# Side chains at the interface of a minibinder and a LuxR-family regulator

The target was a LuxR-family two-component transcriptional regulator from Bacteroidota.

Target sequence: MEPKIRVLIADDHQLVRKGFVSILEQIPQVEIVADAANGREVMDAFRRGIRADVVMLDYEMPLMNGLETLEQLKKDYFGIKVIMLTMLNERSIIQQAIEKGADGFLFKNTSIAELSSAIYKVNQGEKYFAGEVALTLAKPAASIQNQALLELLSERELEILKLVAQGFSSTEIGQQLFISPRTVDTHRNNLIQKLEVRGIAGLVQLAIKNKLV

Starting binder sequence: MSEADRKAYAFIEHKDQYDVLKKAEGIQIRRVAAAGTAETRRTLEEYQEEMRELQRKMAEALQ

Structure prediction before any mutation:
């Protein structure tokens, strides 16, 4: 019988936190020892003597956010490993987490296989950066560059970007523009690469920032 | 923070929450099928209802 890795998960959304616990329970080597709604609850659990090997922290939490919690855990508890659950592709936030001692970075919507690998490696003392996090660190600061890239779009490309940003599916866009959903997917992938953004969420962020929707 | 940034962050946050609940929903569907109880069915309903609410919030963030 292999010893389990004891995990504490912190996320401020009750149902999302319950769902994430359910997902982590699918990993045989993992035991969920506590969950918390914010960083203060995390710190209180440790003061009460909870024994955890790995803490998984959402960034956006009330009272005490994920970066503040990371800093305090590393200050107060030797040997605790911390994985940040980032939805943000902001270089400065990722850099602050690294500076404060984060052992890993994942997006919440990653696969169960990647969750398992990250927890195992971090518990062994390795660092784990999801590929998209590493790519974000490699990118230049992008806001002026992205705006200039928008000016290079054809009228058709801009039309597709606006519809994607409005939440229309590839099927819906295809129906509106009289092209196949597969052709729409090709345009979306080309837009993602041409605009140097991170998937559909990046397209939406760029469109809103530049008032295209 | 600009209004566009606020809207984009809201959309991304809701999408990430939705994706977590969709994975959890799949697990819960199997739990209900294996040994359904009133509690396991209620949990499934809670996930599904929150997923619909997150979809509404994603649409609102685009406006």
């Amino acid at each position: 019988m292999e010893p389990k890795i004891r995990v504490l998960i912190a996320d401020d959304h009750q149902l999302v936190r319950k769902g994430f616990v359910s997902i982590l329970e699918q990993i045989p080597q993992v035991e969920i020892v506590a969950d918390a709604a914010n960083g203060r609850e995390v710190m209180d659990a440790f003061r009460r003597g909870i024994r955890a090997d790995v803490v998984m922290l959402d960034y956006e939490m009330p009272l005490m956010n994920g970066l503040e919690t990371l800093e305090q855990l590393k200050k107060d508890y030797f040997g605790i490993k911390v994985i940040m659950l980032t939805m943000l592709n902001e270089r400065s936030i990722i850099q602050q987490a690294i500076e404060k001692g984060a052992d890993g970075f994942l997006f919440k919507n990653t696969s169960i296989a990647e969750l398992s690998s990250a927890i195992y490696k971090v518990n062994q003392g390795e660092k784990y950066f999801a590929g998209e996090v590493a790519l974000t660190l490699a990118k230049p600061a992008a806001s002026i560059q992205n705006q200039a890239l928008l000016e290079l779009l054809s009228e058709r490309e801009l039309e597709i970007l606006k519809l994607v940003a409005q939440g229309f599916s590839s099927t819906e866009i295809g129906q509106q523009l009289f092209i196949s959903p597969r052709t729409v997917d090709t345009h979306r992938n080309n837009l993602i690469q041409k605009l140097e953004v991170r998937g559909i969420a990046g397209l939406v962020q760029l469109a809103i920032k530049n008032k295209l929707v | 923070m600009s209004e566009a940034d606020r809207k984009a962050y809201a959309f991304i946050e809701h999408k990430d929450q939705y994706d977590v609940l969709k994975k959890a929903e799949g697990i819960q569907i199997r739990r209900v099928a294996a040994a359904g109880t009133a509690e396991t069915r209620r949990t499934l309903e809670e996930y599904q209802e929150e997923m619909r609410e997150l979809q509404r919030k994603m649409a609102e963030a685009l406006q």

All complexes were modeled, so the structures and binding outcomes were predictions rather than measurements.

## Positions along both binder helices

Predicted binding, given E to R at position 53, dropped sharply. The binder's E53, on helix 2, had made no lasting contact with the target, and the mutant could not be placed reliably. The charge reversal may have mattered, but the contacts did not explain the loss.

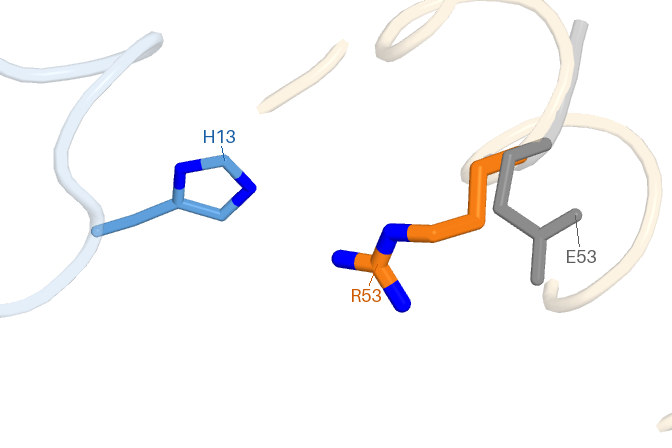
E to R at position 53, overlaid on the earlier pose near target H13, with the old side chain gray, the new one orange and the target blue. These views use one predicted model apiece and draw its polar contacts as dashes; a bond that most other predictions lack is treated as absent in the text.

Basically, E to L at position 13 with I to K at position 27 pushed predicted binding far downward. On helix 1, E13 had touched target M87 near the like-charged D12, while I27 had rested against target I23 and Q26. The mutant had no dependable pose. Lysine may have suited that partly nonpolar patch poorly, but neither mutation was tested alone.

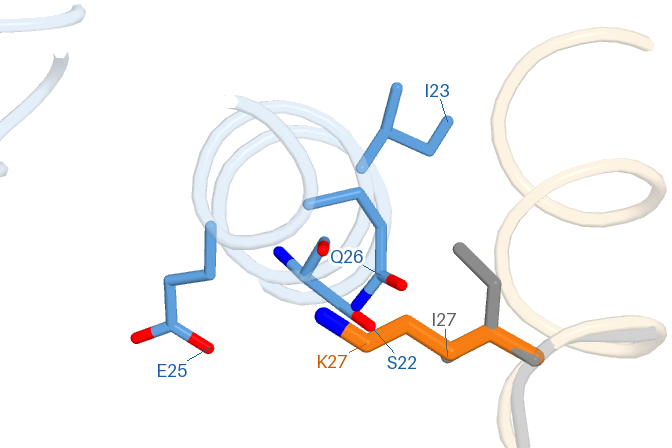
I to K at position 27, overlaid on the earlier pose beside target I23 and Q26.

Relative to the working design, still the starting sequence, K to M at position 23 was predicted to bind far worse. The binder's K23 had lain against target I23 and hydrogen-bonded to the backbone of target N109. A methionine side chain cannot donate that bond, which perhaps mattered in this background, though no reliable complex was available to confirm it.

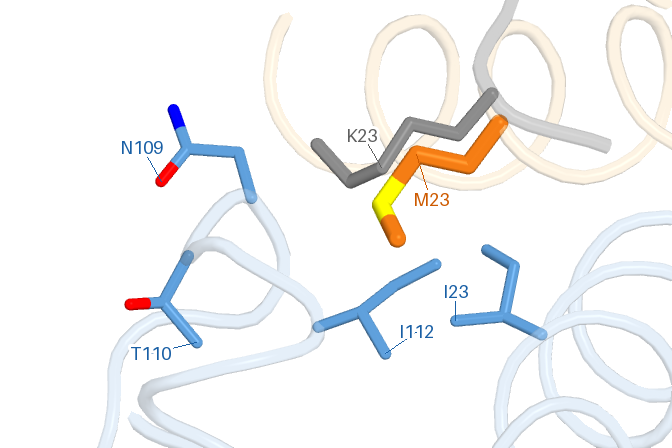
K to M at position 23, overlaid on the earlier pose near target I23 and N109.

Modeled binding, given A to V at position 4 and V to F at position 20, fell steeply. The binder's A4 had touched target I208, and V20 had nestled among target V16, F20 and K108. The mutant's placement was uncertain. A phenyl ring may have overfilled the space that held valine, although position 4 could also have contributed.

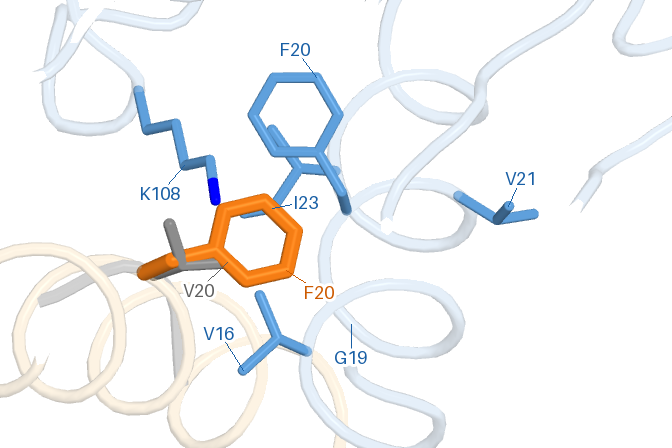
V to F at position 20, overlaid on the earlier pose among target V16, F20 and K108.

## The edges of the interface

In essence, R to K at position 31 pushed predicted binding upward. Late in helix 1, arginine had formed a hydrogen bond to target S22 and a salt bridge with target E25. Lysine kept the charge but only grazed S22, so the contacts did not account for the gain. This mutant became the working design.

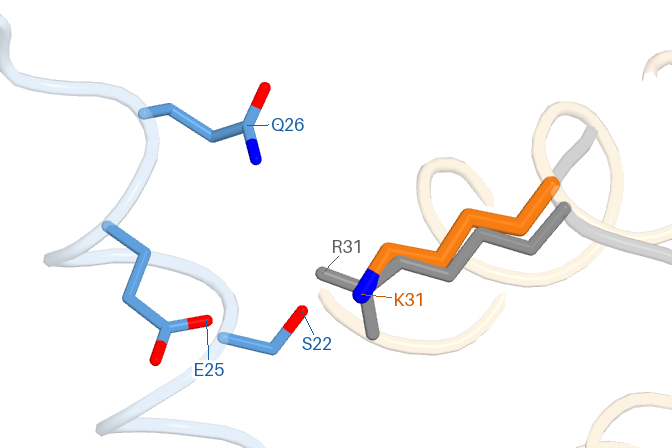
R to K at position 31, with target S22, E25 and Q26.

Against the new working design, D to E at position 5 with L to M at position 62 was expected to bind worse. The longer E5 reached target I208, as did the binder's Y9. Near the end of helix 2, M62 brushed target V164, F168 and S169, where leucine had brushed Q166 and G167. The added contacts gave no clear reason for the decline.

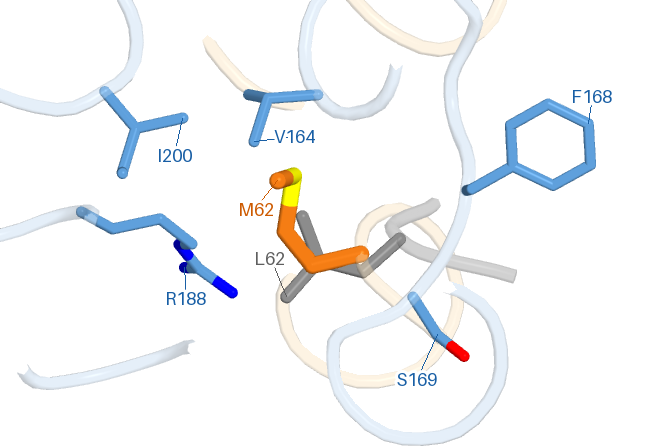
L to M at position 62 near target V164, F168 and S169, with the old binder overlaid on the new pose.

Computed binding, given A to Y at position 8 and L to F at position 62, dropped. Alanine had touched only target I208; tyrosine added V204 and Q205, with a hydrogen bond to the latter. The binder's F62 settled against target A165, Q166 and V204. The rings covered more surface, but accommodating them may have carried a cost.

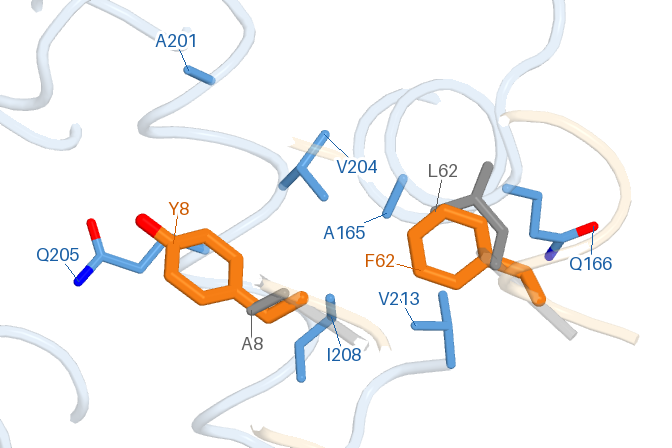
A to Y at position 8 and L to F at position 62, with target Q166, V204, Q205 and I208.

## Around target L15, I23 and M87

Overall, I to V at position 27 with E to R at position 46 drove predicted binding far downward. Valine shortened the side chain that had met target I23 and Q26. On helix 2, E46 had lain against target L15, near K18, whose positive charge might have repelled arginine. With no trustworthy pose, the cause remained open.

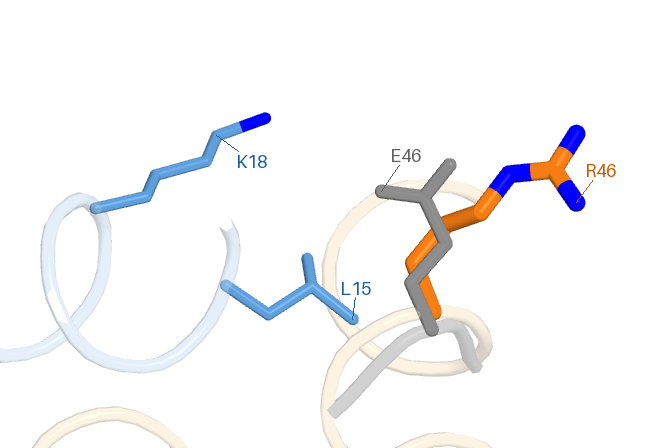
E to R at position 46, overlaid on the earlier pose beside target L15 and K18.

Relative to the working design, E to Y at position 46 was predicted to bind far worse. Tyrosine could in principle have covered target L15 as glutamate had, yet no convincing complex emerged. This single mutation suggested that the position needed glutamate's negative charge, its slimmer shape, or both.

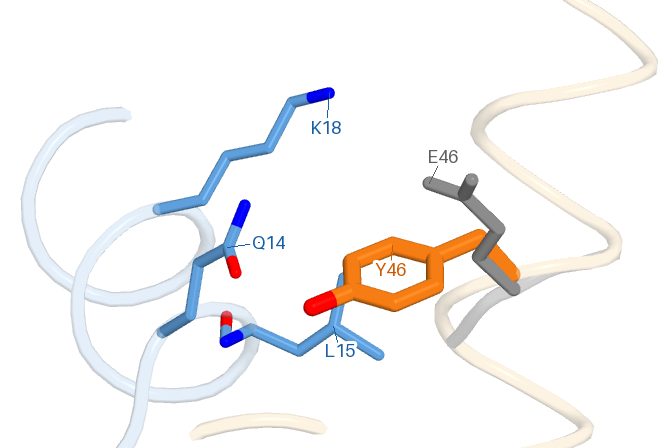
E to Y at position 46, overlaid on the earlier pose near target Q14, L15 and K18.

Predicted binding, given E to Q at position 13, stayed about level. In this working design E13 had no persistent partner, and glutamine only skimmed target E60. Removing the charge apparently mattered little at so loosely engaged a position, and the mutation was not kept.

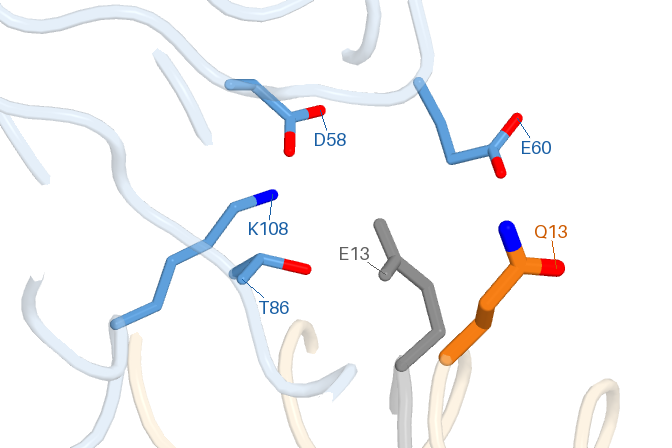
E to Q at position 13, with target D58, E60, T86 and K108.

Basically, I to Y at position 27 pushed modeled binding downward. Both side chains rested on target I23 and Q26, so the partners alone did not explain the result. Compact, branched isoleucine may have fitted this helical surface better than a flat ring.

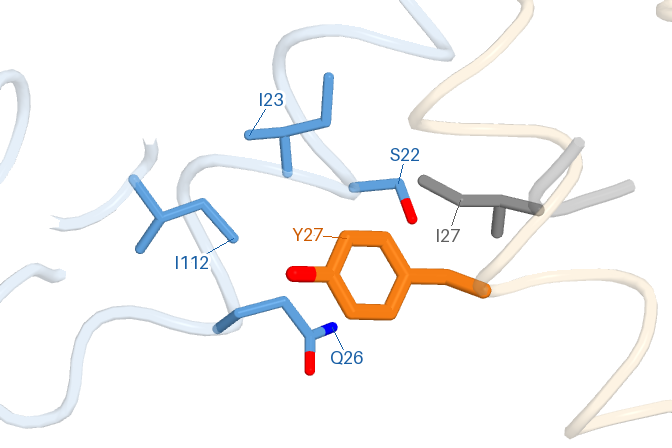
I to Y at position 27, with target I23 and Q26.

Compared with the working design, A to L at position 8 with I to M at position 12 was expected to bind worse. Position 8 lost its contact with target I208. The binder's I12 had spanned target L88, A201 and Q205, whereas methionine met only M87. Both replacements were nonpolar, which pointed to shape as the likely problem.

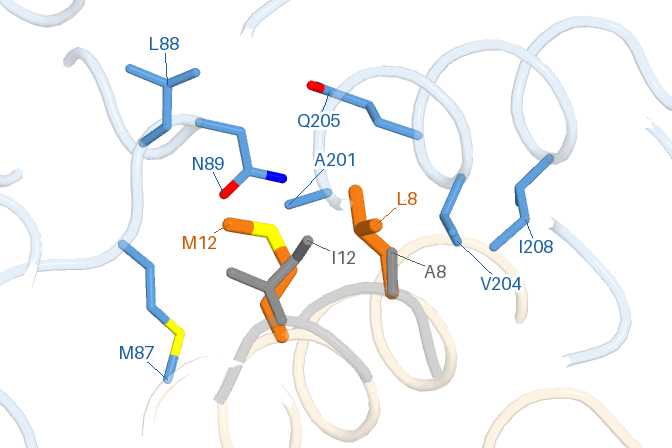
A to L at position 8 and I to M at position 12, with target M87, L88, A201 and I208.

## Helix 1 and the target loops

Predicted binding, given D to T at position 16, rose. Aspartate had touched target K108 alone, while threonine also reached M87 and N109. Its branched, uncharged side chain, with a methyl group to offer methionine, probably fitted better between these loops, even beside a lysine. T16 joined K31 in the working design.

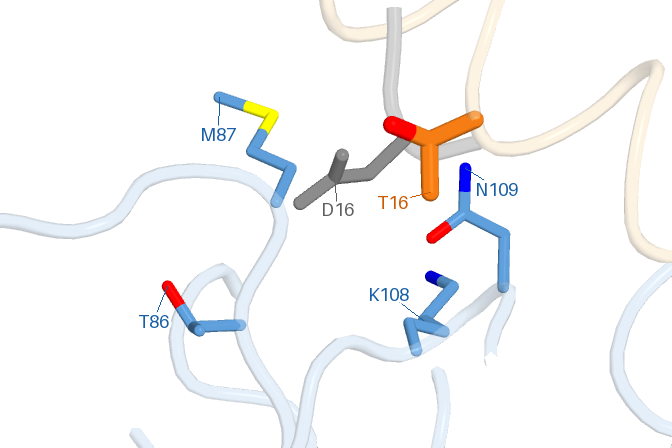
D to T at position 16, with target M87, K108 and N109.

In effect, L to I at position 21 with K to N at position 23 left computed binding about where it was. Isoleucine preserved the nonpolar contacts with target L15 and V16. Asparagine stayed against target I23 but lost the hydrogen bond to the N109 backbone, which thus seemed dispensable here. Neither mutation was retained.

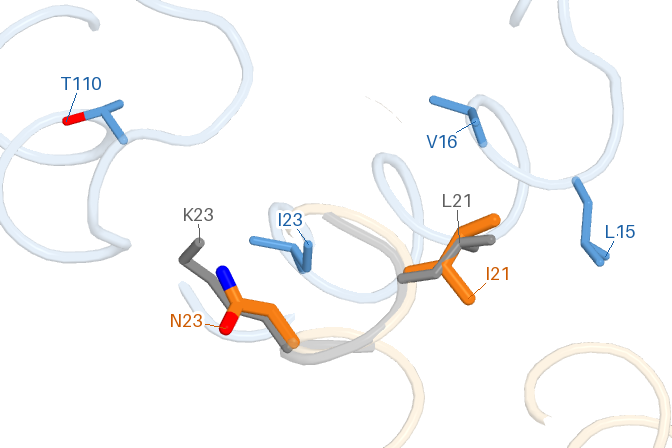
L to I at position 21 and K to N at position 23 near target L15, V16 and I23, with the old binder overlaid on the new pose.

Relative to the working design, Y to N at position 9 was predicted to bind far worse. Tyrosine had leaned on target L88; the small, polar asparagine made only glancing contact with M87, L88 and Q205. The binder's Y47 also lost target L15, suggesting that the ring at position 9 had helped seat both helices.

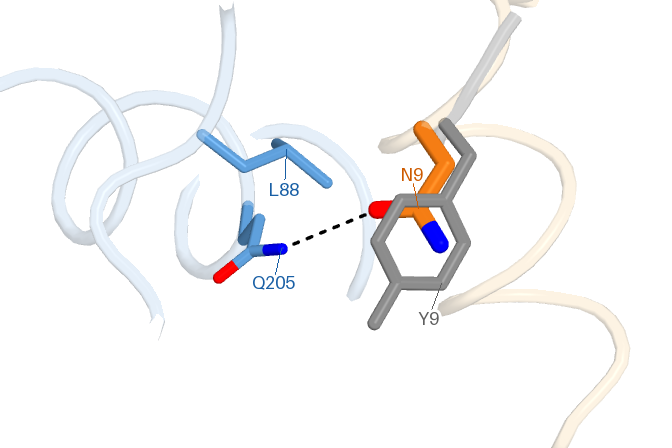
Y to N at position 9 near target L88 and Q205, with the old binder overlaid on the new pose.

Modeled binding, given E to K at position 13 and K to M at position 23, rose, and both mutations were kept. The binder's K13 lay against target M87, as glutamate had in this background, and its charge may have suited the nearby acidic target residues. M23 gave up the bond to target N109 but added nonpolar I112 to its contact with I23. The same methionine had fared badly alone in the starting design, so its effect seemed to depend on the binder's K13, T16 or K31.

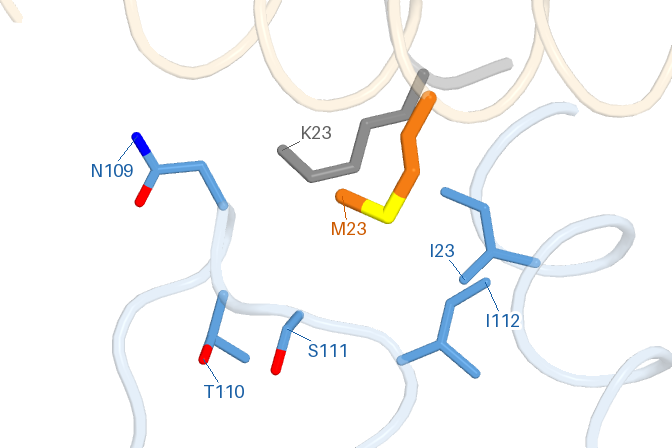
K to M at position 23, with target I23, N109 and I112.

Basically, V to Q at position 20 with E to Q at position 50 pushed predicted binding far downward. Valine had sat among target V16, F20, K108 and N109, while E50 on helix 2 had hydrogen-bonded to target H13 and touched L15. The mutant could not be positioned reliably. Burying a polar amide at 20 or removing the charge at 50 could each have been responsible.

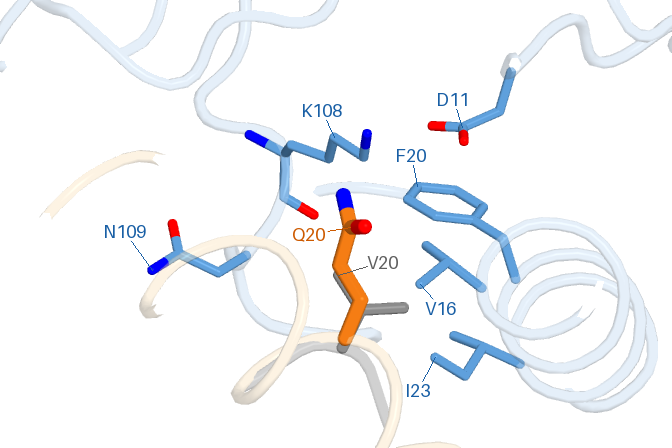
V to Q at position 20, overlaid on the earlier pose among target V16, F20, K108 and N109.

## The interface as a whole

The best design carried E to K at position 13, D to T at position 16, K to M at position 23 and R to K at position 31. It was predicted to bind far better than the start, with a confidently modeled interface.

Final binder sequence: MSEADRKAYAFIKHKTQYDVLKMAEGIQIRKVAAAGTAETRRTLEEYQEEMRELQRKMAEALQ

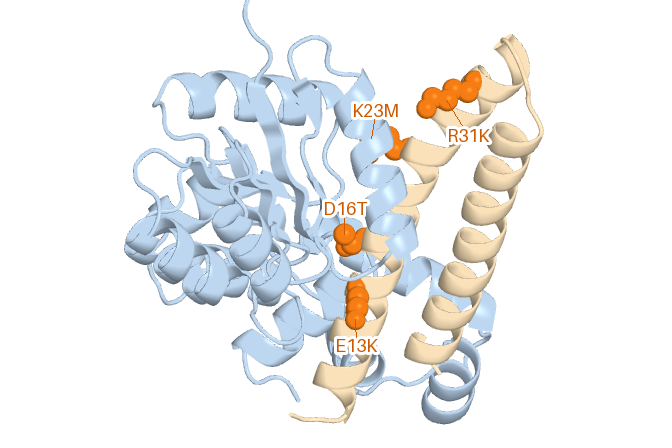
The final complex, with the target pale blue, the binder pale orange and the side chains differing from the start as orange spheres.

The predictions favored a largely nonpolar face on helix 1. At one end, aromatic Y9 and branched I12 met the target's M87 and L88 loop, with Y9 also hydrogen-bonding to target E60. Small, uncharged T16 linked that loop to target K108 and N109, where the binder's D19 added a hydrogen bond. Farther along, the binder's V20, L21, A24 and I27 covered the target helix from L15 to Q26, and K was preferred to R at position 31. The binder's K13 and M23 were favored as a pair, in the presence of T16 and K31.

On helix 2, the favored design kept Y47 against target L15 and G19, flanked by acidic side chains: E46 in a salt bridge with target K18, and E50 hydrogen-bonded to target H13.

The predictions disfavored asparagine at binder position 9, tyrosine at 27 or 46, and arginine at 53. Paired mutations also cautioned, less directly, against enlarging position 8, replacing L62, or putting a bulky or polar residue at 20. Fit appeared to count for more than extra contact at the edges.